# An antibody against a plasmid stabilization protein, one change at a time

The target was a bacterial plasmid stabilization protein. Its binding site was largely helical, mixing exposed hydrophobic side chains with many arginines and lysines. The binder was an antibody Fv, the paired variable domains of a heavy and a light chain.

Target sequence: MEIFQTADFTKQLRKFPKDSLRLYMVQEKRFRENLRDPRLHMKKLQGLDGVYSFRVTRLYRVLFYFQSSDAVVFFAIGHRKDVYR

Starting design: VH: QVQLQQSGPRLVRPSQTLSLTCAISGDSVSSKFVDWSWIRQSPSRGLEWLGRTFRYNEWYNDYAVSVKSRITVNPDTSRNQFTLQLNSVTPEDTALYYCARAGGPGDSDFTVNFSYWGQGTLVTVSS VL: QSALTQPASVSGSPGQSITISCTGTSSEIEDLEELNWYQQHPDKAPKVLLYQVTERPSGVSSRFSGSKSGNTASLTISGLQAEDQADYHCSSYAENTGPVFGGGTKLTVL

Here is the predicted structure of the unmutated complex.
Amino acid sequence: MEIFQTADFTKQLRKFPKDSLRLYMVQEKRFRENLRDPRLHMKKLQGLDGVYSFRVTRLYRVLFYFQSSDAVVFFAIGHRKDVYR
Amino acid sequence: QVQLQQSGPRLVRPSQTLSLTCAISGDSVSSKFVDWSWIRQSPSRGLEWLGRTFRYNEWYNDYAVSVKSRITVNPDTSRNQFTLQLNSVTPEDTALYYCARAGGPGDSDFTVNFSYWGQGTLVTVSS
Amino acid sequence: QSALTQPASVSGSPGQSITISCTGTSSEIEDLEELNWYQQHPDKAPKVLLYQVTERPSGVSSRFSGSKSGNTASLTISGLQAEDQADYHCSSYAENTGPVFGGGTKLTVL
């Protein structure tokens, strides 16, 4: 699975807590190997057509959409209370 | 095979800076999906993670709250090593110090565990 | 205080099975998905024994097994042998602090 990151996603990563950033790297590797890995806790979001999320920790989420069958775009990362805006 | 070789002084006076080096063979300090950590061990506190450096899109550092004001961990890409500096040491910093790698490009099953350790350096802080 | 609590010591006789516990004491480590076990013989660096609660690295005996229930992970050593006498450490991630270790358990083989 090819992963693309938006400029906004990259800016959000720079501000992300460092302990959580290391866990994001683990989750990114899991996603690349198998996006159906149950440790991702992936969800399809209601009300946002074609948008999905996965967990980094209990508090943080990554939002993405499929660009093709073989490619995704990560466009947001943040606290679950804020990231859906 | 990945190997970590430590070096540095074994005796440090109070208030000085403790400096240790960890040389890496069989891997690159710039490898993605790994971190390069310092961990210490003492009879009173057991194993204690101190801090790390890692490469993603840029270099990052992450330090334990207990030492955050005094610690620096730096990569050295030209020598393929990373270092520990712990400032303003006291006798309570006396411990066996280890460097370690967590994760790896060909080691997806060890992503957050410390699978490679240096040989250890016993550092004594006393007058 | 560690966020991971282990008994200070356990003992057993050759051929028996023993269990070492590791209990998360805060919400920061409740999931235990990244719970690891290390074996450490005297004057040696720790060695990964189990990772992600149940997984064994290549070269680790199947006598070592792991499980979890709630906030407690367990390392079980079956068919206890003299060379199993060592210190055993659990480790995980705590939110906002990074890697943490339990206090360690000294296993004595009688």
């Amino acid at each position: 699975m090819e992963i693309f990151q938006t400029a906004d996603f990259t800016k959000q990563l720079r501000k992300f807590p460092k302990d959580s950033l290391r866990l994001y790297m683990v989750q990114e590797k899991r996603f690349r190997e198998n996006l159906r890995d149950p440790r991702l806790h992936m969800k399809k979001l209601q009300g946002l057509d074609g948008v999905y999320s996965f967990r980094v920790t209990r508090l943080y989420r990554v939002l993405f959409y499929f660009q093709s069958s073989d490619a995704v775009v990560f466009f947001a990362i943040g606290h679950r209370k804020d990231v859906y805006r | 095979q990945v190997q970590l070789q430590q070096s540095g002084p074994r005796l440090v006076r109070p208030s000085q800076t403790l400096s240790l080096t960890c040389a890496i063979s069989g891997d690159s300090v710039s490898s993605k999906f790994v971190d390069w950590s310092w961990i210490r061990q003492s009879p009173s506190r057991g194993l204690e993670w101190l801090g790390r450096t890692f490469r993603y899109n840029e270099w990052y550092n992450d330090y334990a709250v207990s030492v955050k004001s005094r610690i620096t961990v730096n990569p050295d890409t030209s020598r393929n090593q990373f270092t520990l500096q712990l400032n303003s040491v006291t006798p309570e910093d006396t411990a066996l110090y280890y460097c370690a790698r967590a994760g790896g490009p060909g080691d997806s099953d060890f992503t957050v565990n410390f699978s490679y350790w240096g040989q250890g350096t016993l550092v004594t802080v006393s007058s | 205080q560690s966020a991971l609590t282990q008994p200070a010591s356990v003992s057993g006789s050759p051929g028996q099975s023993i269990t070492i516990s590791c209990t998360g004491t805060s919400s920061e480590i409740e999931d235990l998905e990244e719970l690891n076990w290390y074996q450490q013989h005297p004057d040696k660096a720790p060695k990964v024994l189990l990772y992600q609660v149940t997984e064994r690295p290549s070269g680790v005996s199947s006598r070592f097994s792991g499980s979890k229930s709630g906030n407690t992970a367990s390392l079980t050593i079956s068919g206890l042998q003299a060379e199993d006498q060592a210190d055993y450490h659990c480790s995980s991630y705590a939110e906002n602090t990074g890697p943490v270790f339990g206090g360690g358990t000294k296993l004595t083989v009688l």

All structures and binding effects described here came from computation, not experiment. Residues are numbered sequentially along each chain, not by an antibody convention.

At the start, aromatic residues in the heavy-chain binding loops CDR-H1 and CDR-H2 surrounded target Met25, while light-chain glutamates paired with target Arg30 and Arg58. Each change was made on the best design so far and compared with it.

## Light-chain Gly98 to Asn

Changing light-chain Gly98 to Asn, in CDR-L3, was computed to be strongly unfavorable. The glycine had only grazed target Asp19, and the new design could not be reliably placed on the target, leaving no contacts to compare.

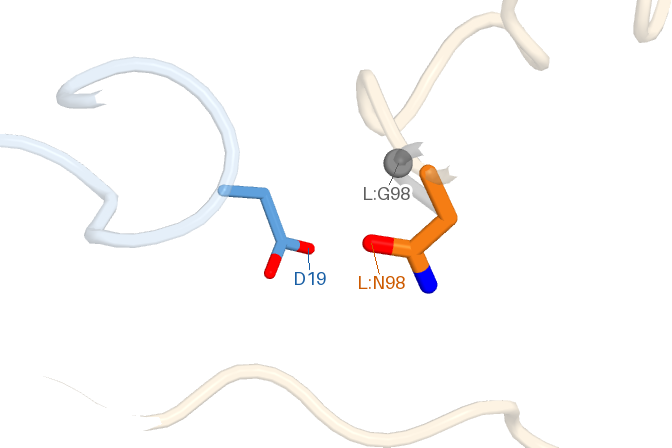
Light-chain Gly98 to Asn beside target Asp19, with the old residue in gray, the new in orange and the target in blue. Each close-up shows one of several predicted models, with close polar atoms joined by dashes; the text follows the consensus of the predictions, so the two can differ.

## Light-chain Gly98 to Pro

Proline at the same position was also computed to be strongly unfavorable, again without a trustworthy model of the complex. Glycine fits tight spaces and adopts backbone angles that other residues resist, and the loop may have depended on either property.

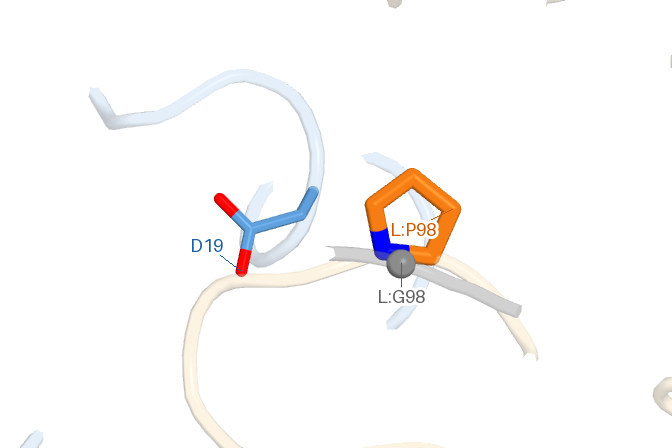
Light-chain Gly98 to Pro near target Asp19, with the variant laid onto the earlier design's pose.

## Heavy-chain Phe33 to Tyr

In CDR-H1, heavy-chain Phe33 to Tyr was computed to be favorable. Phenylalanine had rested against target Met25 and Lys29. Tyrosine kept those contacts, added hydrogen bonds to target Glu28 and Arg32, and made a backbone hydrogen bond to target Arg22. Its hydroxyl probably helped by reaching polar neighbors without sacrificing the ring's packing. This became the best design so far.

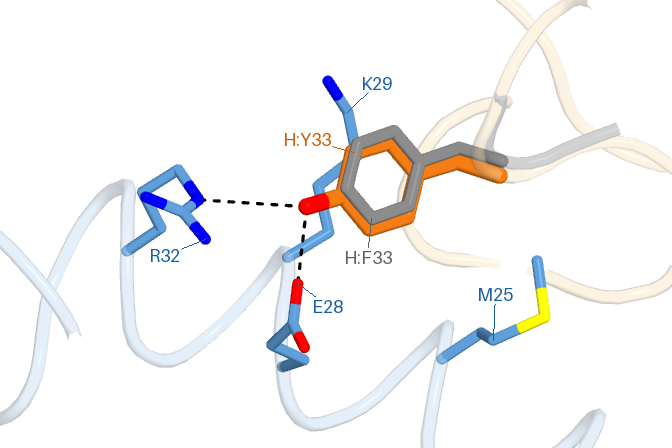
Heavy-chain Phe33 to Tyr among target Met25, Glu28, Lys29 and Arg32.

## Heavy-chain Asp35 to Glu

Lengthening heavy-chain Asp35 to Glu, also in CDR-H1, had a strongly unfavorable computed effect. Both acids lay against target Arg22 and formed a salt bridge with it, a close pairing of opposite charges. However, heavy-chain Val112 lost its packing against target Arg22 and Leu23. Accommodating the extra methylene group may have disturbed the surrounding fit.

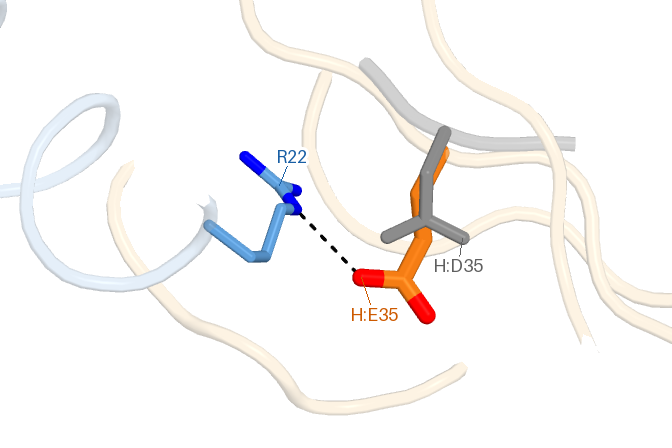
Heavy-chain Asp35 to Glu beside target Arg22.

## Light-chain Glu34 to Tyr

Replacing light-chain Glu34 with Tyr, in CDR-L1, was computed to be favorable, and the change was carried forward. The position traded a salt bridge with target Arg30 for packing against target Leu23. Light-chain Glu33 took over the bridge, giving up its hydrogen bond to target His41.

Hydrogen bonds also appeared between the heavy-chain Pro105 backbone and target Lys29, and between light-chain Tyr93 and the backbone of target Asp19. The design plausibly benefited from covering a hydrophobic side chain while keeping the arginine paired.

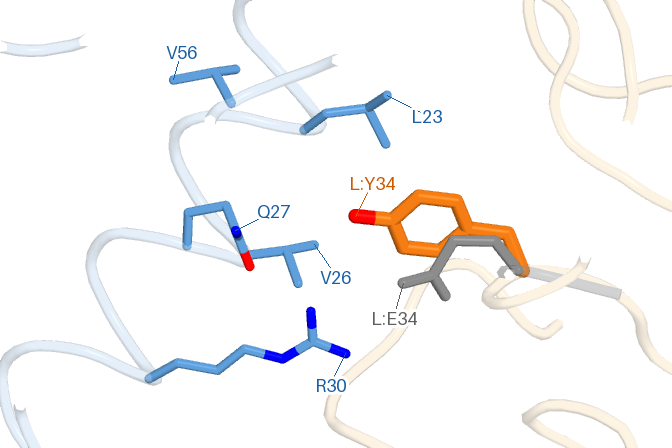
Light-chain Glu34 to Tyr with target Leu23, Val26, Gln27, Arg30 and Val56.

## Light-chain Gly98 to Asn in the updated design

With both new tyrosines present, light-chain Gly98 to Asn was again computed to be strongly unfavorable. Glycine had skimmed target Asp19, while asparagine left the binding arrangement uncertain. Gains elsewhere had apparently not made this position more tolerant.

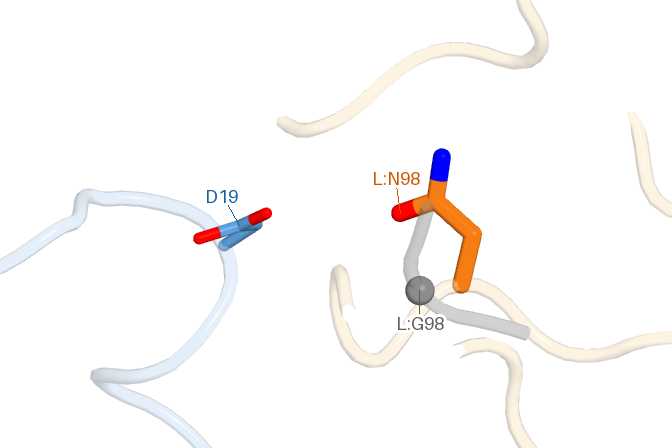
Light-chain Gly98 to Asn next to target Asp19.

## Heavy-chain Phe110 to Ser

Heavy-chain Phe110 to Ser, in CDR-H3, was computed to be roughly neutral and was not kept. The ring had leaned on target Lys29, whereas serine made no lasting target contact. Heavy-chain Glu58 gained packing against target Arg14, so either the ring contributed little or its loss was offset.

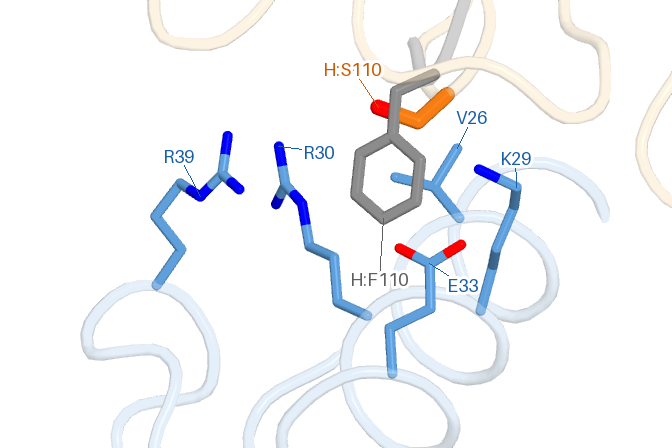
Heavy-chain Phe110 to Ser with target Val26, Lys29, Arg30, Glu33 and Arg39.

## Heavy-chain Phe110 to Val

Changing heavy-chain Phe110 to Val likewise made little computed difference, and phenylalanine stayed. Valine only brushed target Val26, Lys29 and Arg30. Together with serine, it suggested that the ring's contact with target Lys29 was dispensable.

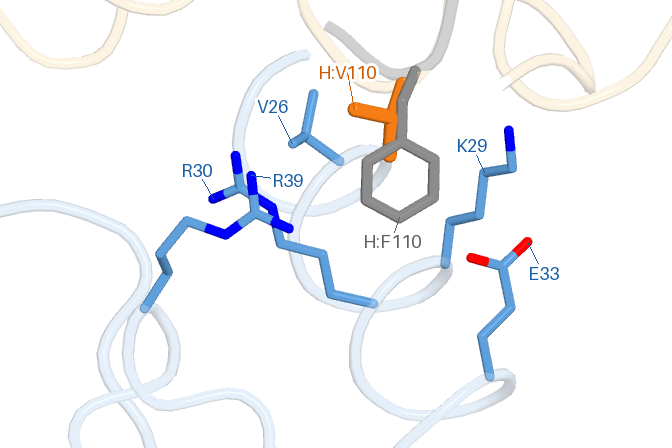
Heavy-chain Phe110 to Val with target Val26, Lys29, Arg30, Glu33 and Arg39.

## Heavy-chain Phe54 to Tyr

In CDR-H2, heavy-chain Phe54 to Tyr was computed to be strongly unfavorable. Both rings sat against target Leu21 and Met25, but heavy-chain Tyr60 lost its packing with target Lys18. The hydrogen bonds from heavy-chain Pro105 to target Lys29 and light-chain Tyr93 to target Asp19 also disappeared.

New hydrogen bonds, from light-chain Tyr34 to the target Val56 backbone and light-chain Gln52 to target Arg30, did not compensate. Unlike the hydroxyl of heavy-chain Tyr33, this one found no target partner, and it may have unsettled a snug hydrophobic contact.

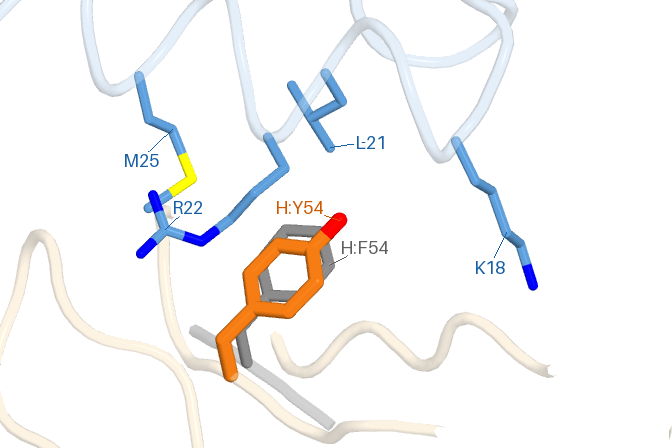
Heavy-chain Phe54 to Tyr among target Lys18, Leu21, Arg22 and Met25.

## Light-chain Tyr34 to Ile

The computed effect of light-chain Tyr34 to Ile was unfavorable. Isoleucine scarcely reached target Leu23, and light-chain Glu33 lost its salt bridge with target Arg30. Light-chain Leu32 gained packing against target Leu23 and Gln27 and a backbone hydrogen bond to target Arg30. The loop seemed to adjust around the shorter side chain without fully replacing the ring.

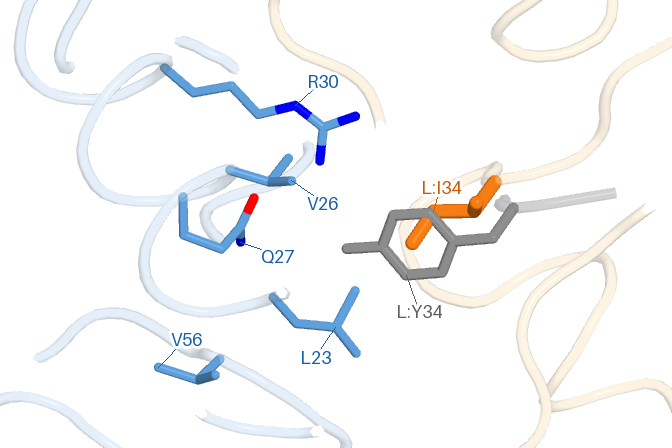
Light-chain Tyr34 to Ile with target Leu23, Val26, Gln27, Arg30 and Val56.

## Heavy-chain Pro105 to Tyr

Heavy-chain Pro105 to Tyr, in CDR-H3, was computed to be about neutral, so proline remained. A backbone hydrogen bond to target Lys29 gave way to packing against the same lysine, perhaps an exchange of similarly useful contacts. Light-chain Asp31 also lost its salt bridge with target Arg55, without an evident net cost.

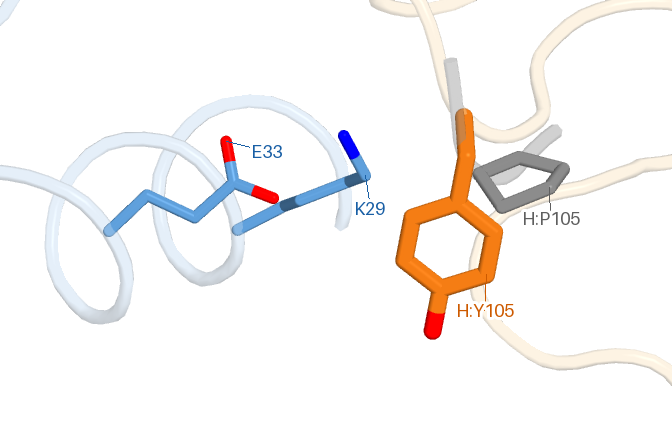
Heavy-chain Pro105 to Tyr near target Lys29 and Glu33.

## Heavy-chain Arg52 to Asp

Reversing a CDR-H2 charge, heavy-chain Arg52 to Asp, was computed to be strongly unfavorable. The arginine had lain against target Arg22 despite their like charges. Aspartate formed a salt bridge with that residue, and heavy-chain Phe54 gained contact with it too. Farther away, heavy-chain Pro105 lost its hydrogen bond to target Lys29, and light-chain Asp31 its bridge to target Arg55.

The preceding design had tolerated those same losses, so the contacts did not readily explain the outcome. Possibly the arginine's bulk mattered, or its charge balanced nearby heavy-chain Asp35.

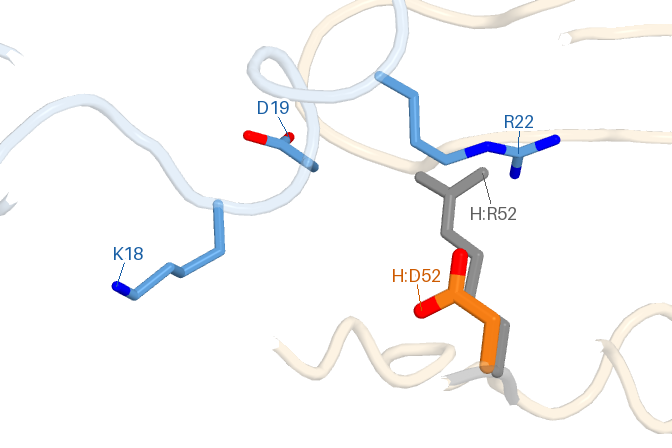
Heavy-chain Arg52 to Asp with target Lys18, Asp19 and Arg22.

## Heavy-chain Phe54 to Gln

Glutamine in place of heavy-chain Phe54 was computed to be strongly unfavorable. It kept contact with target Met25 but not Leu21. Also lost were the heavy-chain Asp35 salt bridge with target Arg22, heavy-chain Tyr60 packing with target Lys18, and the heavy-chain Pro105 hydrogen bond to target Lys29.

New contacts from light-chain Tyr93 to target Arg22 and light-chain Thr97 to target Asp19 did not make up the difference. Like tyrosine here, glutamine pointed to a preference for a wholly nonpolar ring.

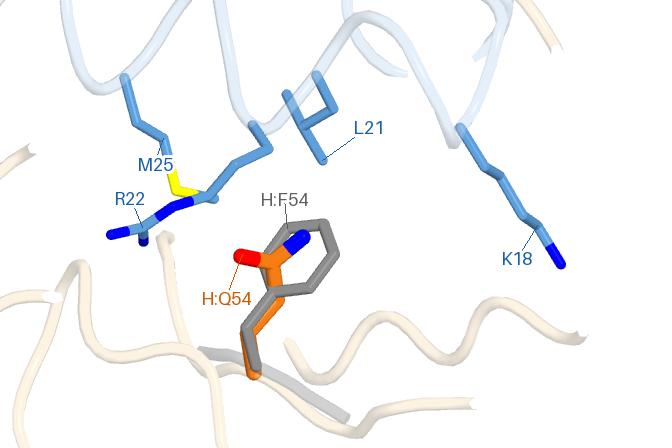
Heavy-chain Phe54 to Gln among target Lys18, Leu21, Arg22 and Met25.

## Heavy-chain Arg55 to Tyr

Changing heavy-chain Arg55 to Tyr, in CDR-H2, was computed to be favorable and gave the best design so far. Both residues made only glancing contact with target Met25, so direct contacts did not explain the gain. Elsewhere, heavy-chain Glu58 settled against target Arg14, and light-chain Glu30 against target Arg58. Removing a positive charge near a basic surface, or subtly reshaping the loop, may have helped.

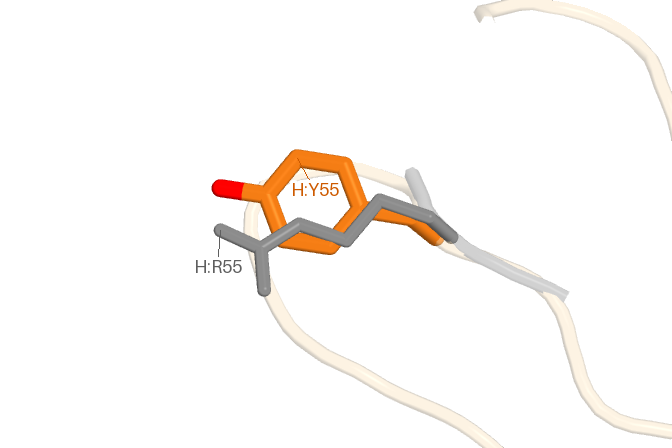
Heavy-chain Arg55 to Tyr, with no target residue near enough to be drawn.

## Light-chain Tyr34 to Leu

Light-chain Tyr34 to Leu was computed to be unfavorable. Leucine preserved the packing against target Leu23, but light-chain Glu30 lost its packing and salt bridge with target Arg58, and light-chain Glu33 its bridge with target Arg30. Isoleucine had also cost the latter bridge, suggesting that tyrosine helped position the loop's acidic residues.

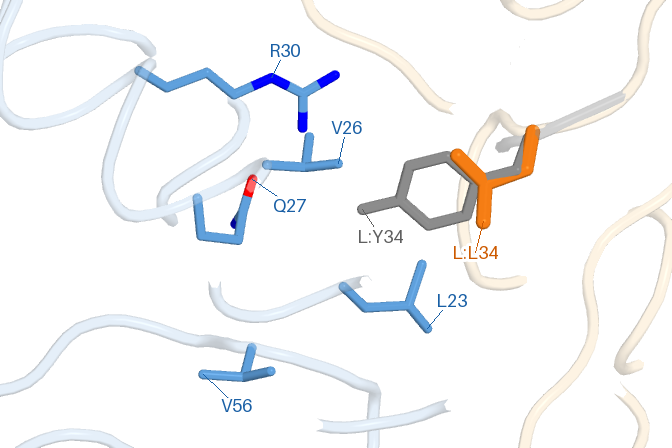
Light-chain Tyr34 to Leu with target Leu23, Val26, Gln27, Arg30 and Val56.

## Heavy-chain Phe110 to His

Replacing heavy-chain Phe110 with His left the computed outcome essentially unchanged, and the change was not adopted. Histidine gave up the contact with target Lys29 and formed no persistent substitute, consistent with this position's earlier tolerance.

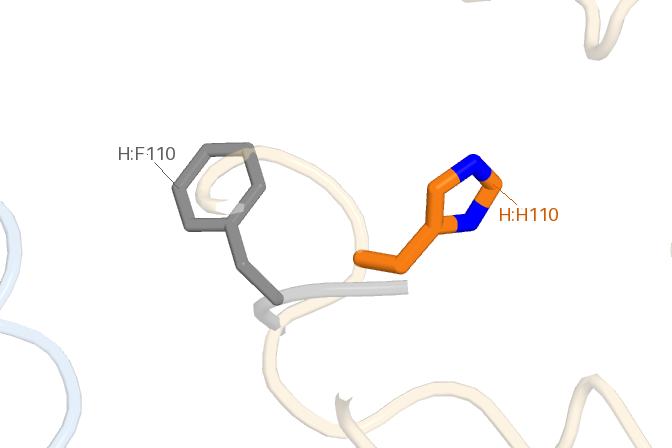
Heavy-chain Phe110 to His, with the old binder laid onto the new pose and no target residue near enough to be drawn.

## Heavy-chain Thr111 to Gly

In CDR-H3, heavy-chain Thr111 to Gly was computed to be roughly neutral, and threonine was retained. Both residues made a backbone hydrogen bond to target Arg22. Such a bond needs no side chain on the binder, which probably explained the tolerance.

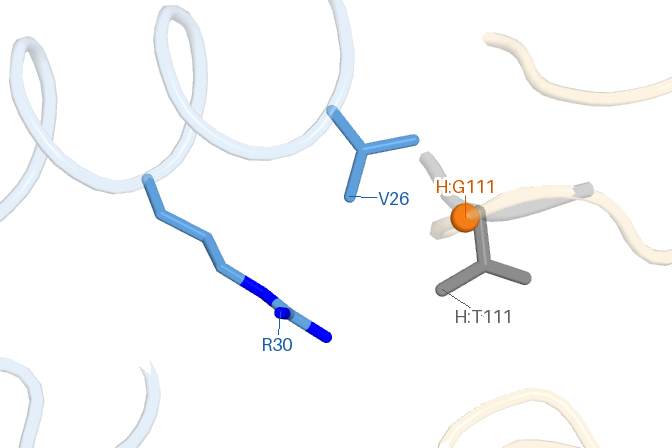
Heavy-chain Thr111 to Gly near target Val26 and Arg30.

## The final design

The best design overall combined heavy-chain Phe33 to Tyr, light-chain Glu34 to Tyr and heavy-chain Arg55 to Tyr. It was computed to be far more favorable than the start, and its interface was predicted with confidence.

Final design: VH: QVQLQQSGPRLVRPSQTLSLTCAISGDSVSSKYVDWSWIRQSPSRGLEWLGRTFYYNEWYNDYAVSVKSRITVNPDTSRNQFTLQLNSVTPEDTALYYCARAGGPGDSDFTVNFSYWGQGTLVTVSS VL: QSALTQPASVSGSPGQSITISCTGTSSEIEDLEYLNWYQQHPDKAPKVLLYQVTERPSGVSSRFSGSKSGNTASLTISGLQAEDQADYHCSSYAENTGPVFGGGTKLTVL

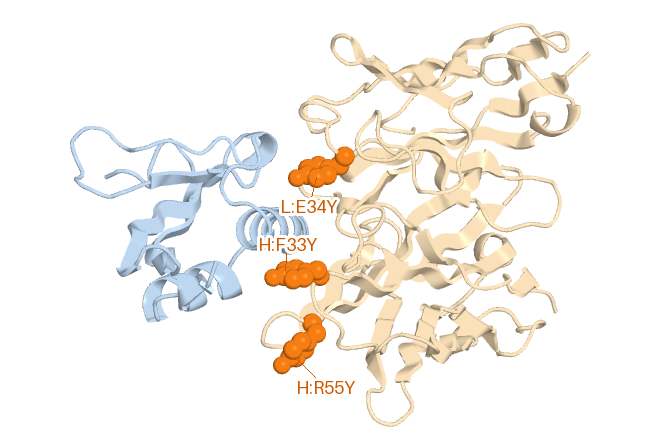
The final complex, with the target in pale blue, the binder in pale orange and side chains that differ from the start as orange spheres.

## What this target wants from a binder

The predictions favored aromatic residues over the target's hydrophobic patch, each matched to its surroundings. Heavy-chain position 54 preferred nonpolar phenylalanine against target Leu21 and Met25. Tyrosine suited heavy-chain position 33, within reach of target Glu28 and Arg32, and light-chain position 34, over target Leu23. It was also favored over arginine at heavy-chain position 55, for less clear reasons.

Around target Arg22, the predictions favored keeping the short acid of heavy-chain Asp35 and the long, basic heavy-chain Arg52. The modelled interface also included heavy-chain Tyr56 against target Leu13, Tyr24 and Met25, and acidic binder residues paired with target Arg14, Arg30, Arg55 and Arg58, although those binder positions were not varied. Heavy-chain positions 105, 110 and 111 tolerated the changes tried.

The predictions argued against replacing light-chain Gly98, swapping light-chain Tyr34 for an aliphatic residue, adding polarity at heavy-chain Phe54, lengthening heavy-chain Asp35, or reversing the charge of heavy-chain Arg52, even when that created a salt bridge.